# Editing a nanobody against a FixH family protein

The target is a FixH family protein from Bacillaceae, possibly a single domain of it, and the binder is a 115-residue nanobody. All structures and outcomes here are computed, not measured: each effect comes from comparing how a model rates the predicted interfaces.

Target sequence: MRGLLTTILAFILLVGCSQEDGGNEVSLEMIDVTIDVEDEQQVGELFDLQTWVAQGDDKVEDAHEVLFELWKNGDRDNGEFHEAVHEKDGLYSAPVKVSEDGIYLLQAHVTARDMHVMPTQEIIVGAVSEEEREAFYEDRE

Starting nanobody: QVQLVESGGGLVQAGGSLRLSCAASGFPVAKFWIYWYRQAPGKEREWVAAIIDRISRTEYADSVKGRFTISRDNAKNTVYLQMNSLKPEDTAVYYCYVDLDGDYWGQGTQVTVSA

Modelled complex:
Amino acid sequence: MRGLLTTILAFILLVGCSQEDGGNEVSLEMIDVTIDVEDEQQVGELFDLQTWVAQGDDKVEDAHEVLFELWKNGDRDNGEFHEAVHEKDGLYSAPVKVSEDGIYLLQAHVTARDMHVMPTQEIIVGAVSEEEREAFYEDRE
Amino acid sequence: QVQLVESGGGLVQAGGSLRLSCAASGFPVAKFWIYWYRQAPGKEREWVAAIIDRISRTEYADSVKGRFTISRDNAKNTVYLQMNSLKPEDTAVYYCYVDLDGDYWGQGTQVTVSA
Repeated sequence: MRGLLTTILAFILLVGCSQEDGGNEVSLEMIDVTIDVEDEQQVGELFDLQTWVAQGDDKVEDAHEVLFELWKNGDRDNGEFHEAVHEKDGLYSAPVKVSEDGIYLLQAHVTARDMHVMPTQEIIVGAVSEEEREAFYEDRE
Repeated sequence: QVQLVESGGGLVQAGGSLRLSCAASGFPVAKFWIYWYRQAPGKEREWVAAIIDRISRTEYADSVKGRFTISRDNAKNTVYLQMNSLKPEDTAVYYCYVDLDGDYWGQGTQVTVSA
């Protein structure tokens, strides 16, 4: 009688521990990759390229790769690649310095959870005329 | 004009191999990420592999790692997917894809793996 009750309690605890198994099983949600970089930056000053990676409420701290591609508008062939490191809570970052004024595009290439997701954001670096800004946005309708 | 044309699909028994080709025109394959995706009947399109030659980088979905190899021939402006140790679950239409000034997809090539 006493040994049977102990066995039942152990099984109850094991069942309780296994109830969280479904939370990390194949999710039907796409990973959500959100670039987090201020959209105006200074030439010659160090700043961080950053992105948050999540899947629903899950903070993805174990992405296989987070690679930033940064290029000046119209010159993607000469773009730079920056490998990010995980900081905390699904935030990935890489430091950069940009030496020329211009409108830049930043794409985060994220491989995680058997997915590859690639959001893009523009960044204004240094002195950029209102005319150049307007021309950029008209081309991207 | 940007175009992607896949070829090399077919019927193969489990454990067999196929080599897919993605012939590109209108842009140099070496300078950009080129992707393979696949879509099985009734399922969403899923990522398989990616390559960018300019920085010597390849990436693979876990389900194909070790079995599939992505490569390119810059002289022919073509990307390849070598598929070894094929399984019935690899049955799908395979697409190549590039993100340039928009999304560009090929027409797809059918791969069927019989038990």

Numbering runs sequentially along each chain, with no antibody scheme. The site centres on the target's strand residues L67, F81 and H109, flanked by the acidic E65 and E83, a loop from R76 to G79, and a stretch from D114 to M118.

In the starting model, the binder's W33 lies on L67 and H109, while I52, R54 and I55 in CDR2 gather around F81. Its K31, F32 and D99 meet the R76 loop, Y35 and W47 cover H116 and its neighbours, and R57 and E59 face E65. Each variant is made from, and compared with, the best design so far, called the template.

## Y35R/I52F

Y35R/I52F is predicted to weaken binding. In the template, Y35 in CDR1 rests on the target's H116 and M118, and I52 on F81. The variant cannot be placed reliably, so there are no new contacts to read. A charge may be unwelcome against M118, or a ring too bulky at 52.

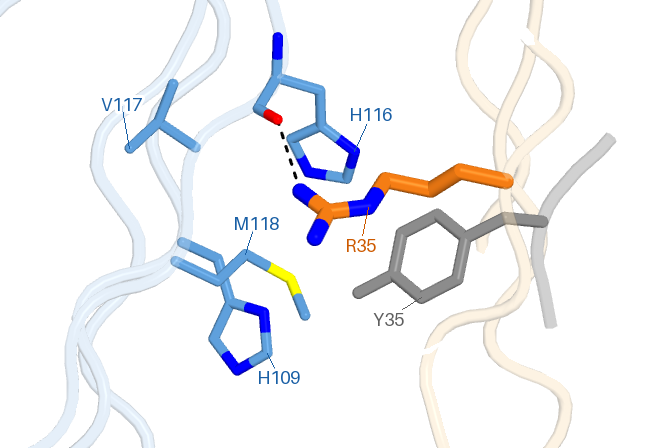
Y35R near the target's H109, H116, V117 and M118, with the old side chain gray, the new one orange and target residues blue. These views use one predicted model apiece and draw its polar contacts as dashes; the text counts only contacts that most of the models share.

## I55V/L100M

This pair is predicted to impair binding. I55 lies against the target's F81, whereas L100 in CDR3 only grazes R76. Valine is a carbon shorter and might cover F81 less well, but the model settles on no convincing pose, and either edit could be responsible.

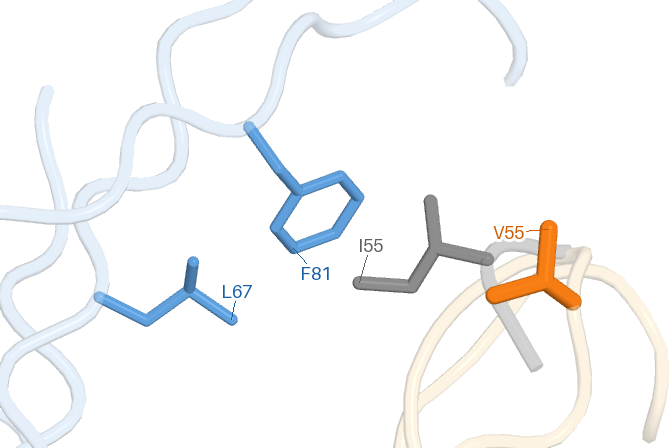
I55V beside the target's L67 and F81, with the variant overlaid on the template's pose.

## R54K/I55P

Weaker binding is also predicted for R54K/I55P. Both original residues touch the target's F81, and R54 hydrogen-bonds to the backbone of G79. Lysine keeps the charge but lacks the flat guanidinium group, while proline restricts the backbone of CDR2. These are only possible causes, since the variant's placement is uncertain.

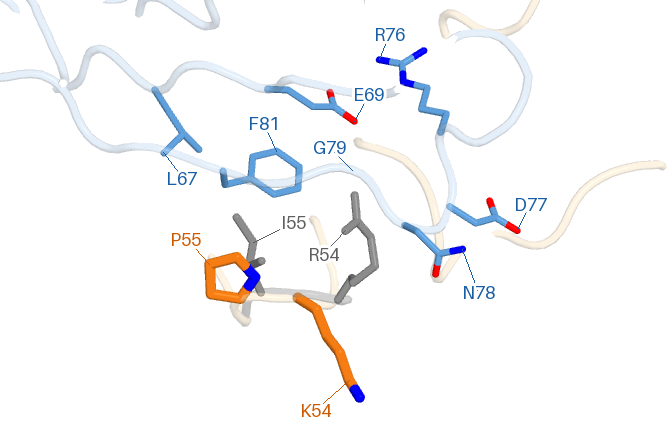
R54K/I55P superposed on the template's pose, near the target's L67, E69, R76 to G79 and F81.

## P28T/W33F

P28T/W33F is predicted to improve binding, and it becomes the template. Position 28 in CDR1 has no lasting target contact either way. At 33, phenylalanine gives up tryptophan's hydrogen bond to the target's H109, but keeps the packing on L67 and H109 and adds F81.

Elsewhere, the binder's Y35 gains a hydrogen bond to H116 and D99 a salt bridge with R76, while E59 loses its bond to H64. The smaller ring probably seats better, though a contribution from T28 cannot be excluded.

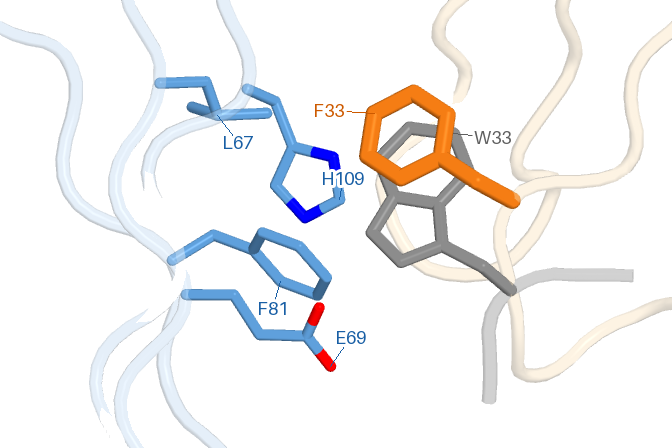
W33F among the target's L67, E69, F81 and H109.

## F33S/R54K

Together, F33S and R54K are predicted to weaken binding sharply, and no dependable pose emerges. Serine removes the ring that spans the target's L67, F81 and H109, and lysine replaces the arginine that bridges G79 and F81. Stripping that much surface from the middle of the site is a plausible cause, but the edits cannot be separated.

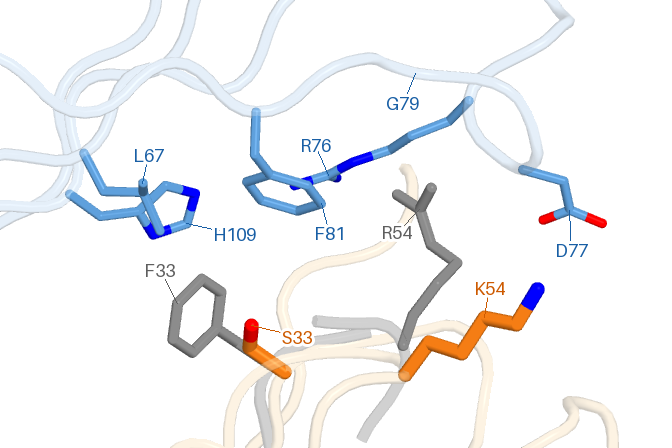
F33S/R54K laid over the template's pose, with the target's L67, R76, D77, G79, F81 and H109.

## Y35F/I52Q

The combination Y35F/I52Q is predicted to strengthen binding and is carried forward. Without its hydroxyl, residue 35 loses hydrogen bonds to the target's H109 and H116, yet the ring stays on H116 and M118. Q52 lies against F81 as isoleucine did, and the binder's E59 recovers its bond to H64.

The hydroxyl appears dispensable, and position 52 evidently accepts a polar side chain. The contacts do not show which edit brings the gain.

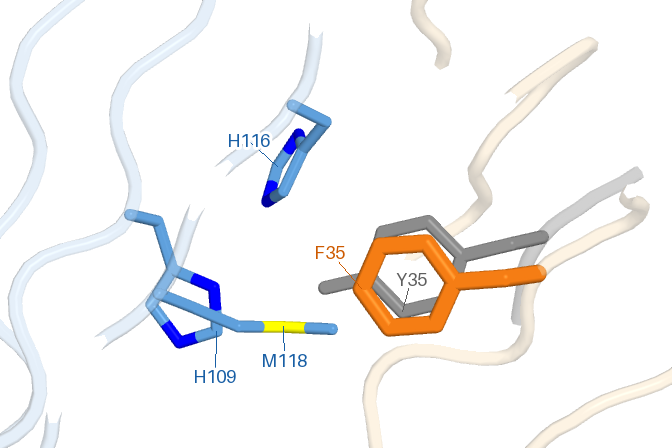
Y35F next to the target's H109, H116 and M118.

## F33W/L100W

F33W/L100W is predicted to impair binding. Tryptophan, back at 33, now touches only the target's H109, giving up L67 and F81. W100 makes a backbone hydrogen bond to R76, which leucine merely brushed, but such a bond does not use the large new side chain. The lost packing fits the earlier suggestion that phenylalanine suits 33 better, although W100 may carry its own cost.

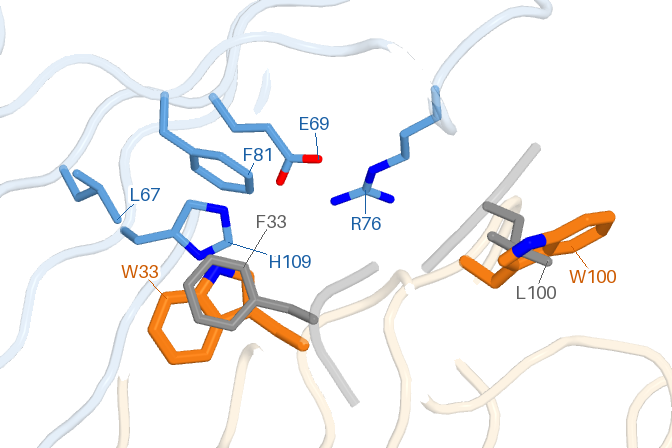
F33W/L100W with the target's L67, E69, R76, F81 and H109.

## F32Y/R57L

With F32Y/R57L, binding is predicted to improve, and this variant is the new template. Y32 keeps its ring against the target's R76 and adds a hydrogen bond to D77, whose carboxylate is a natural partner for a hydroxyl. L57 gives up arginine's salt bridges with E65 and E83 and only skims E65, while the binder's E59 picks up packing on T111.

Those salt bridges seem to be expendable, perhaps because surface ion pairs compete with water. Whether leucine helps or is simply tolerated remains open.

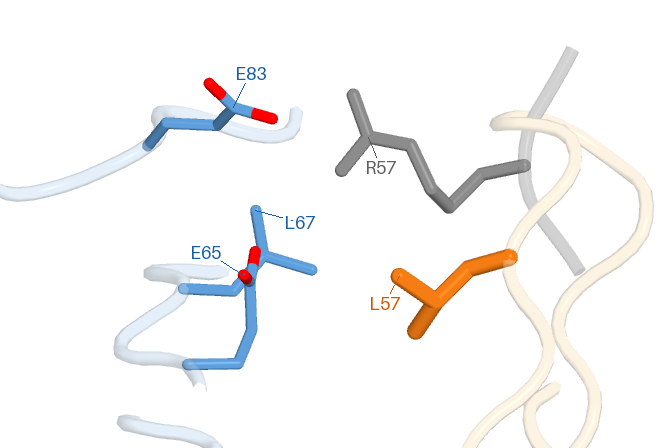
R57L facing the target's E65, L67 and E83.

## I55V/D101I

I55V/D101I is predicted to impair binding severely. V55 still touches the target's F81 and also reaches L67. I101 in CDR3 makes glancing contact with R76 and R140, where aspartate had no steady partner. The whole pose shifts, however, so the added contacts need not mean a better fit. Removing an acid near these arginines may matter, as may shortening residue 55.

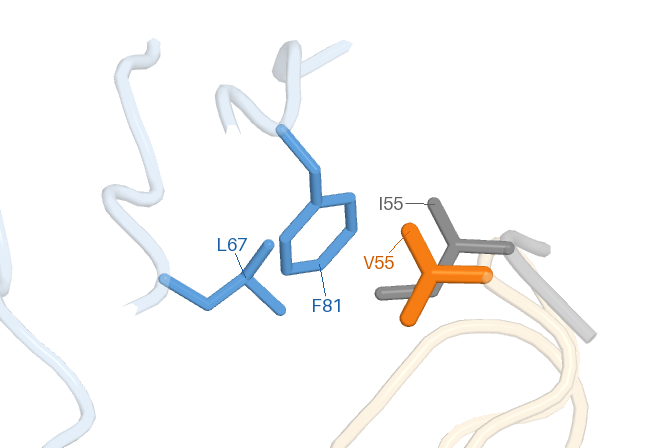
I55V against the target's L67 and F81.

## I34M

On its own, I34M is predicted to leave binding essentially unchanged, and the template keeps isoleucine. Neither residue has a persistent contact with the target. In nanobodies this position usually points into the core, where one hydrophobic side chain can often replace another.

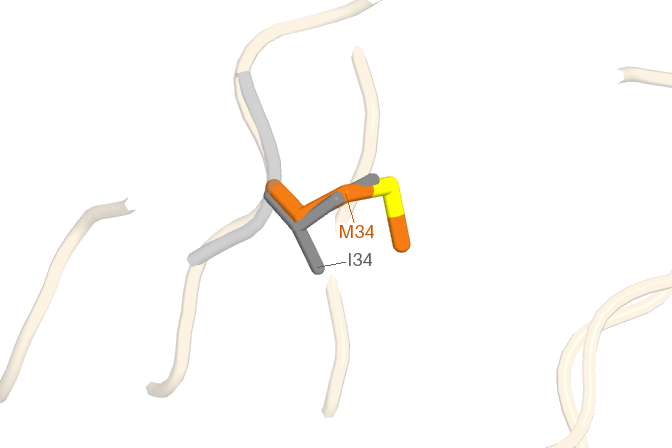
I34M, with no target residue close enough to be drawn.

## Y32D/F33V

A large loss of binding is predicted for Y32D/F33V. In the template, Y32 engages the target's R76 and D77, and F33 lies on F81, H109 and H116. The variant loses both rings and has no credible pose. Aspartate would bring like charge near D77, and valine, like serine before it, is probably too small to fill the space at 33.

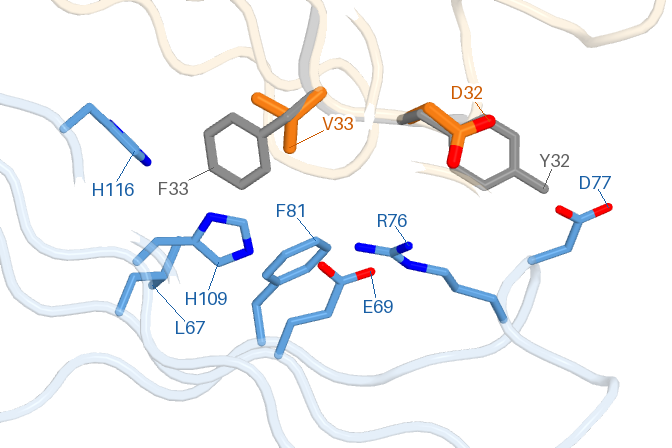
Y32D/F33V overlaid on the template's pose, with the target's L67, E69, R76, D77, F81, H109 and H116.

## Q52T/I55Y

This pair of CDR2 edits is predicted to weaken binding greatly. T52 loses the contact that glutamine made with the target's F81. Y55 spreads from F81 onto L67 and E83 and hydrogen-bonds to E83, but the binder moves from its earlier position. Threonine may be too short and tyrosine too large for the original fit around F81.

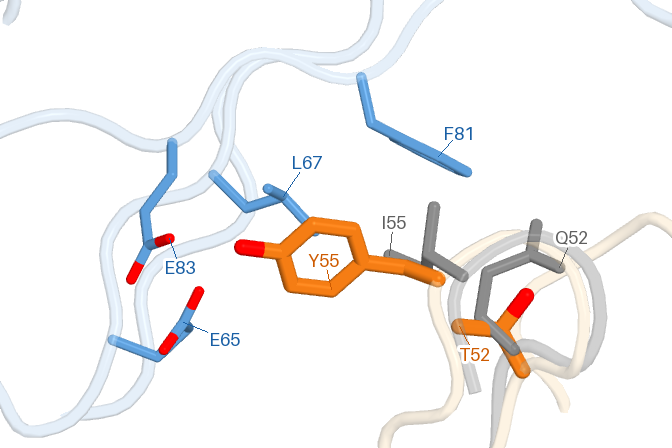
Q52T/I55Y near the target's E65, L67, F81 and E83.

## D101Y/D103E

D101Y/D103E, in CDR3, is predicted to impair binding. Neither aspartate has a stable contact in the template, and E103 finds none. Y101 reaches the target's L105, T120 and R140, and the binder's Y37 gains a hydrogen bond to the backbone of H116. These gains do not explain the result. As with D101I, losing the acid near R140 is one possibility.

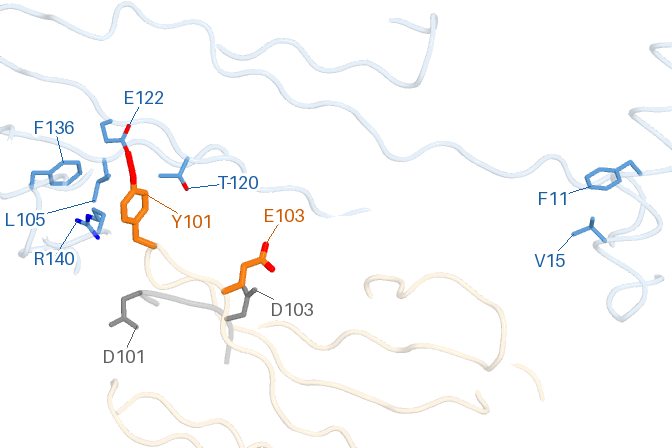
D101Y/D103E with the target's F11, V15, L105, T120, E122, F136 and R140.

## F33Y/I55V

Although both edits are conservative, F33Y/I55V is predicted to weaken binding drastically, leaving no trustworthy pose. The added hydroxyl may not fit where F33 meets the target's F81, H109 and H116, and valine trims the side chain that I55 lays on F81. I55V has accompanied a loss each time it has appeared, but always with another edit, so it is only a suspect.

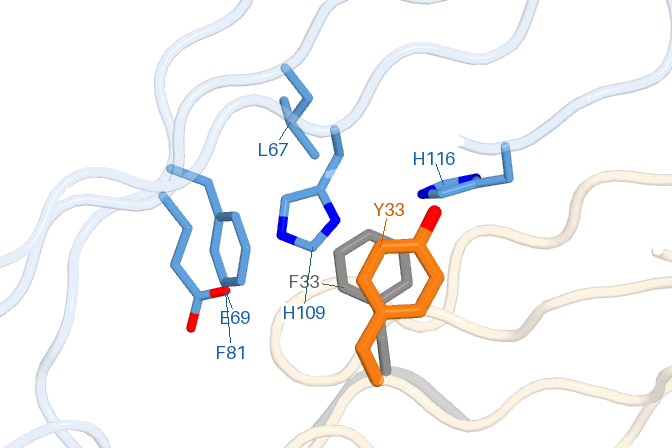
F33Y superposed on the template's pose, among the target's L67, E69, F81, H109 and H116.

## V29F

The single edit V29F is predicted to strengthen binding, and it is kept. Neither side chain makes steady contact with the target, but the neighbours change. The binder's T28 now hydrogen-bonds to D77, K31 bonds to the backbone of D77, and D99 forms a salt bridge with R76 that the template lacks. Phenylalanine is common at this position in nanobodies, tucked beneath CDR1, and it probably acts by shaping that loop.

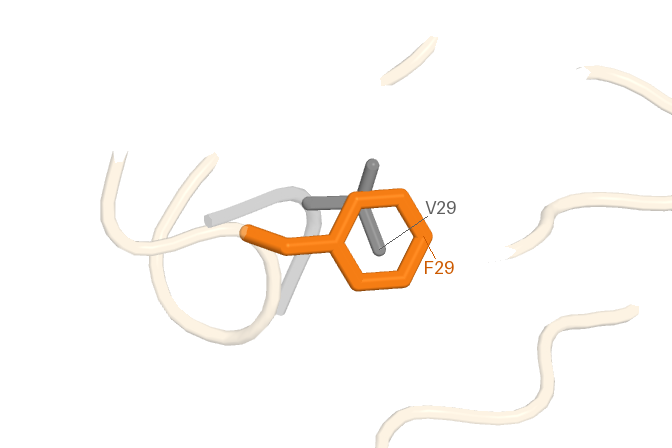
V29F, with no target residue near enough to be shown.

## The resulting design

The best design overall carries P28T/V29F/F32Y/W33F/Y35F/I52Q/R57L. It is predicted to bind far better than the starting nanobody, and its interface is modelled with confidence.

Final nanobody: QVQLVESGGGLVQAGGSLRLSCAASGFTFAKYFIFWYRQAPGKEREWVAAIQDRISLTEYADSVKGRFTISRDNAKNTVYLQMNSLKPEDTAVYYCYVDLDGDYWGQGTQVTVSA

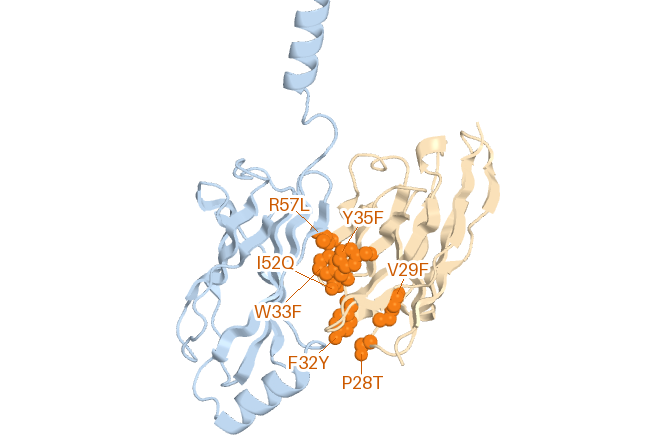
The whole final complex, with the target pale blue, the binder pale orange and side chains that differ from the start as orange spheres.

## What this target wants from a binder

The predictions favor plain aromatic rings at the centre: the binder's F33 on the target's L67, F81 and H109, and F35 on H116 and M118. Around F81, they favor Q52, long enough to reach it, R54, which also bonds to G79, and the medium-sized aliphatic I55. Leucine serves at 57 without any salt bridge.

The target's R76 and D77 take polar partners, supplied by T28, K31, Y32 and D99, with F29 apparently supporting CDR1 from behind. On the other side, the binder's W47, E59, D62 and Y97 contact the stretch from T111 to M118, though none of them is varied here.

The predictions disfavor variants with a small residue, tyrosine or tryptophan at 33, a charge at 32 or 35, phenylalanine or threonine at 52, or replacements of R54, I55, L100 or D101. These cautions all come from paired edits, so each is provisional. More generally, they favor a close fit around F81 and H109 over extra contacts at the rim.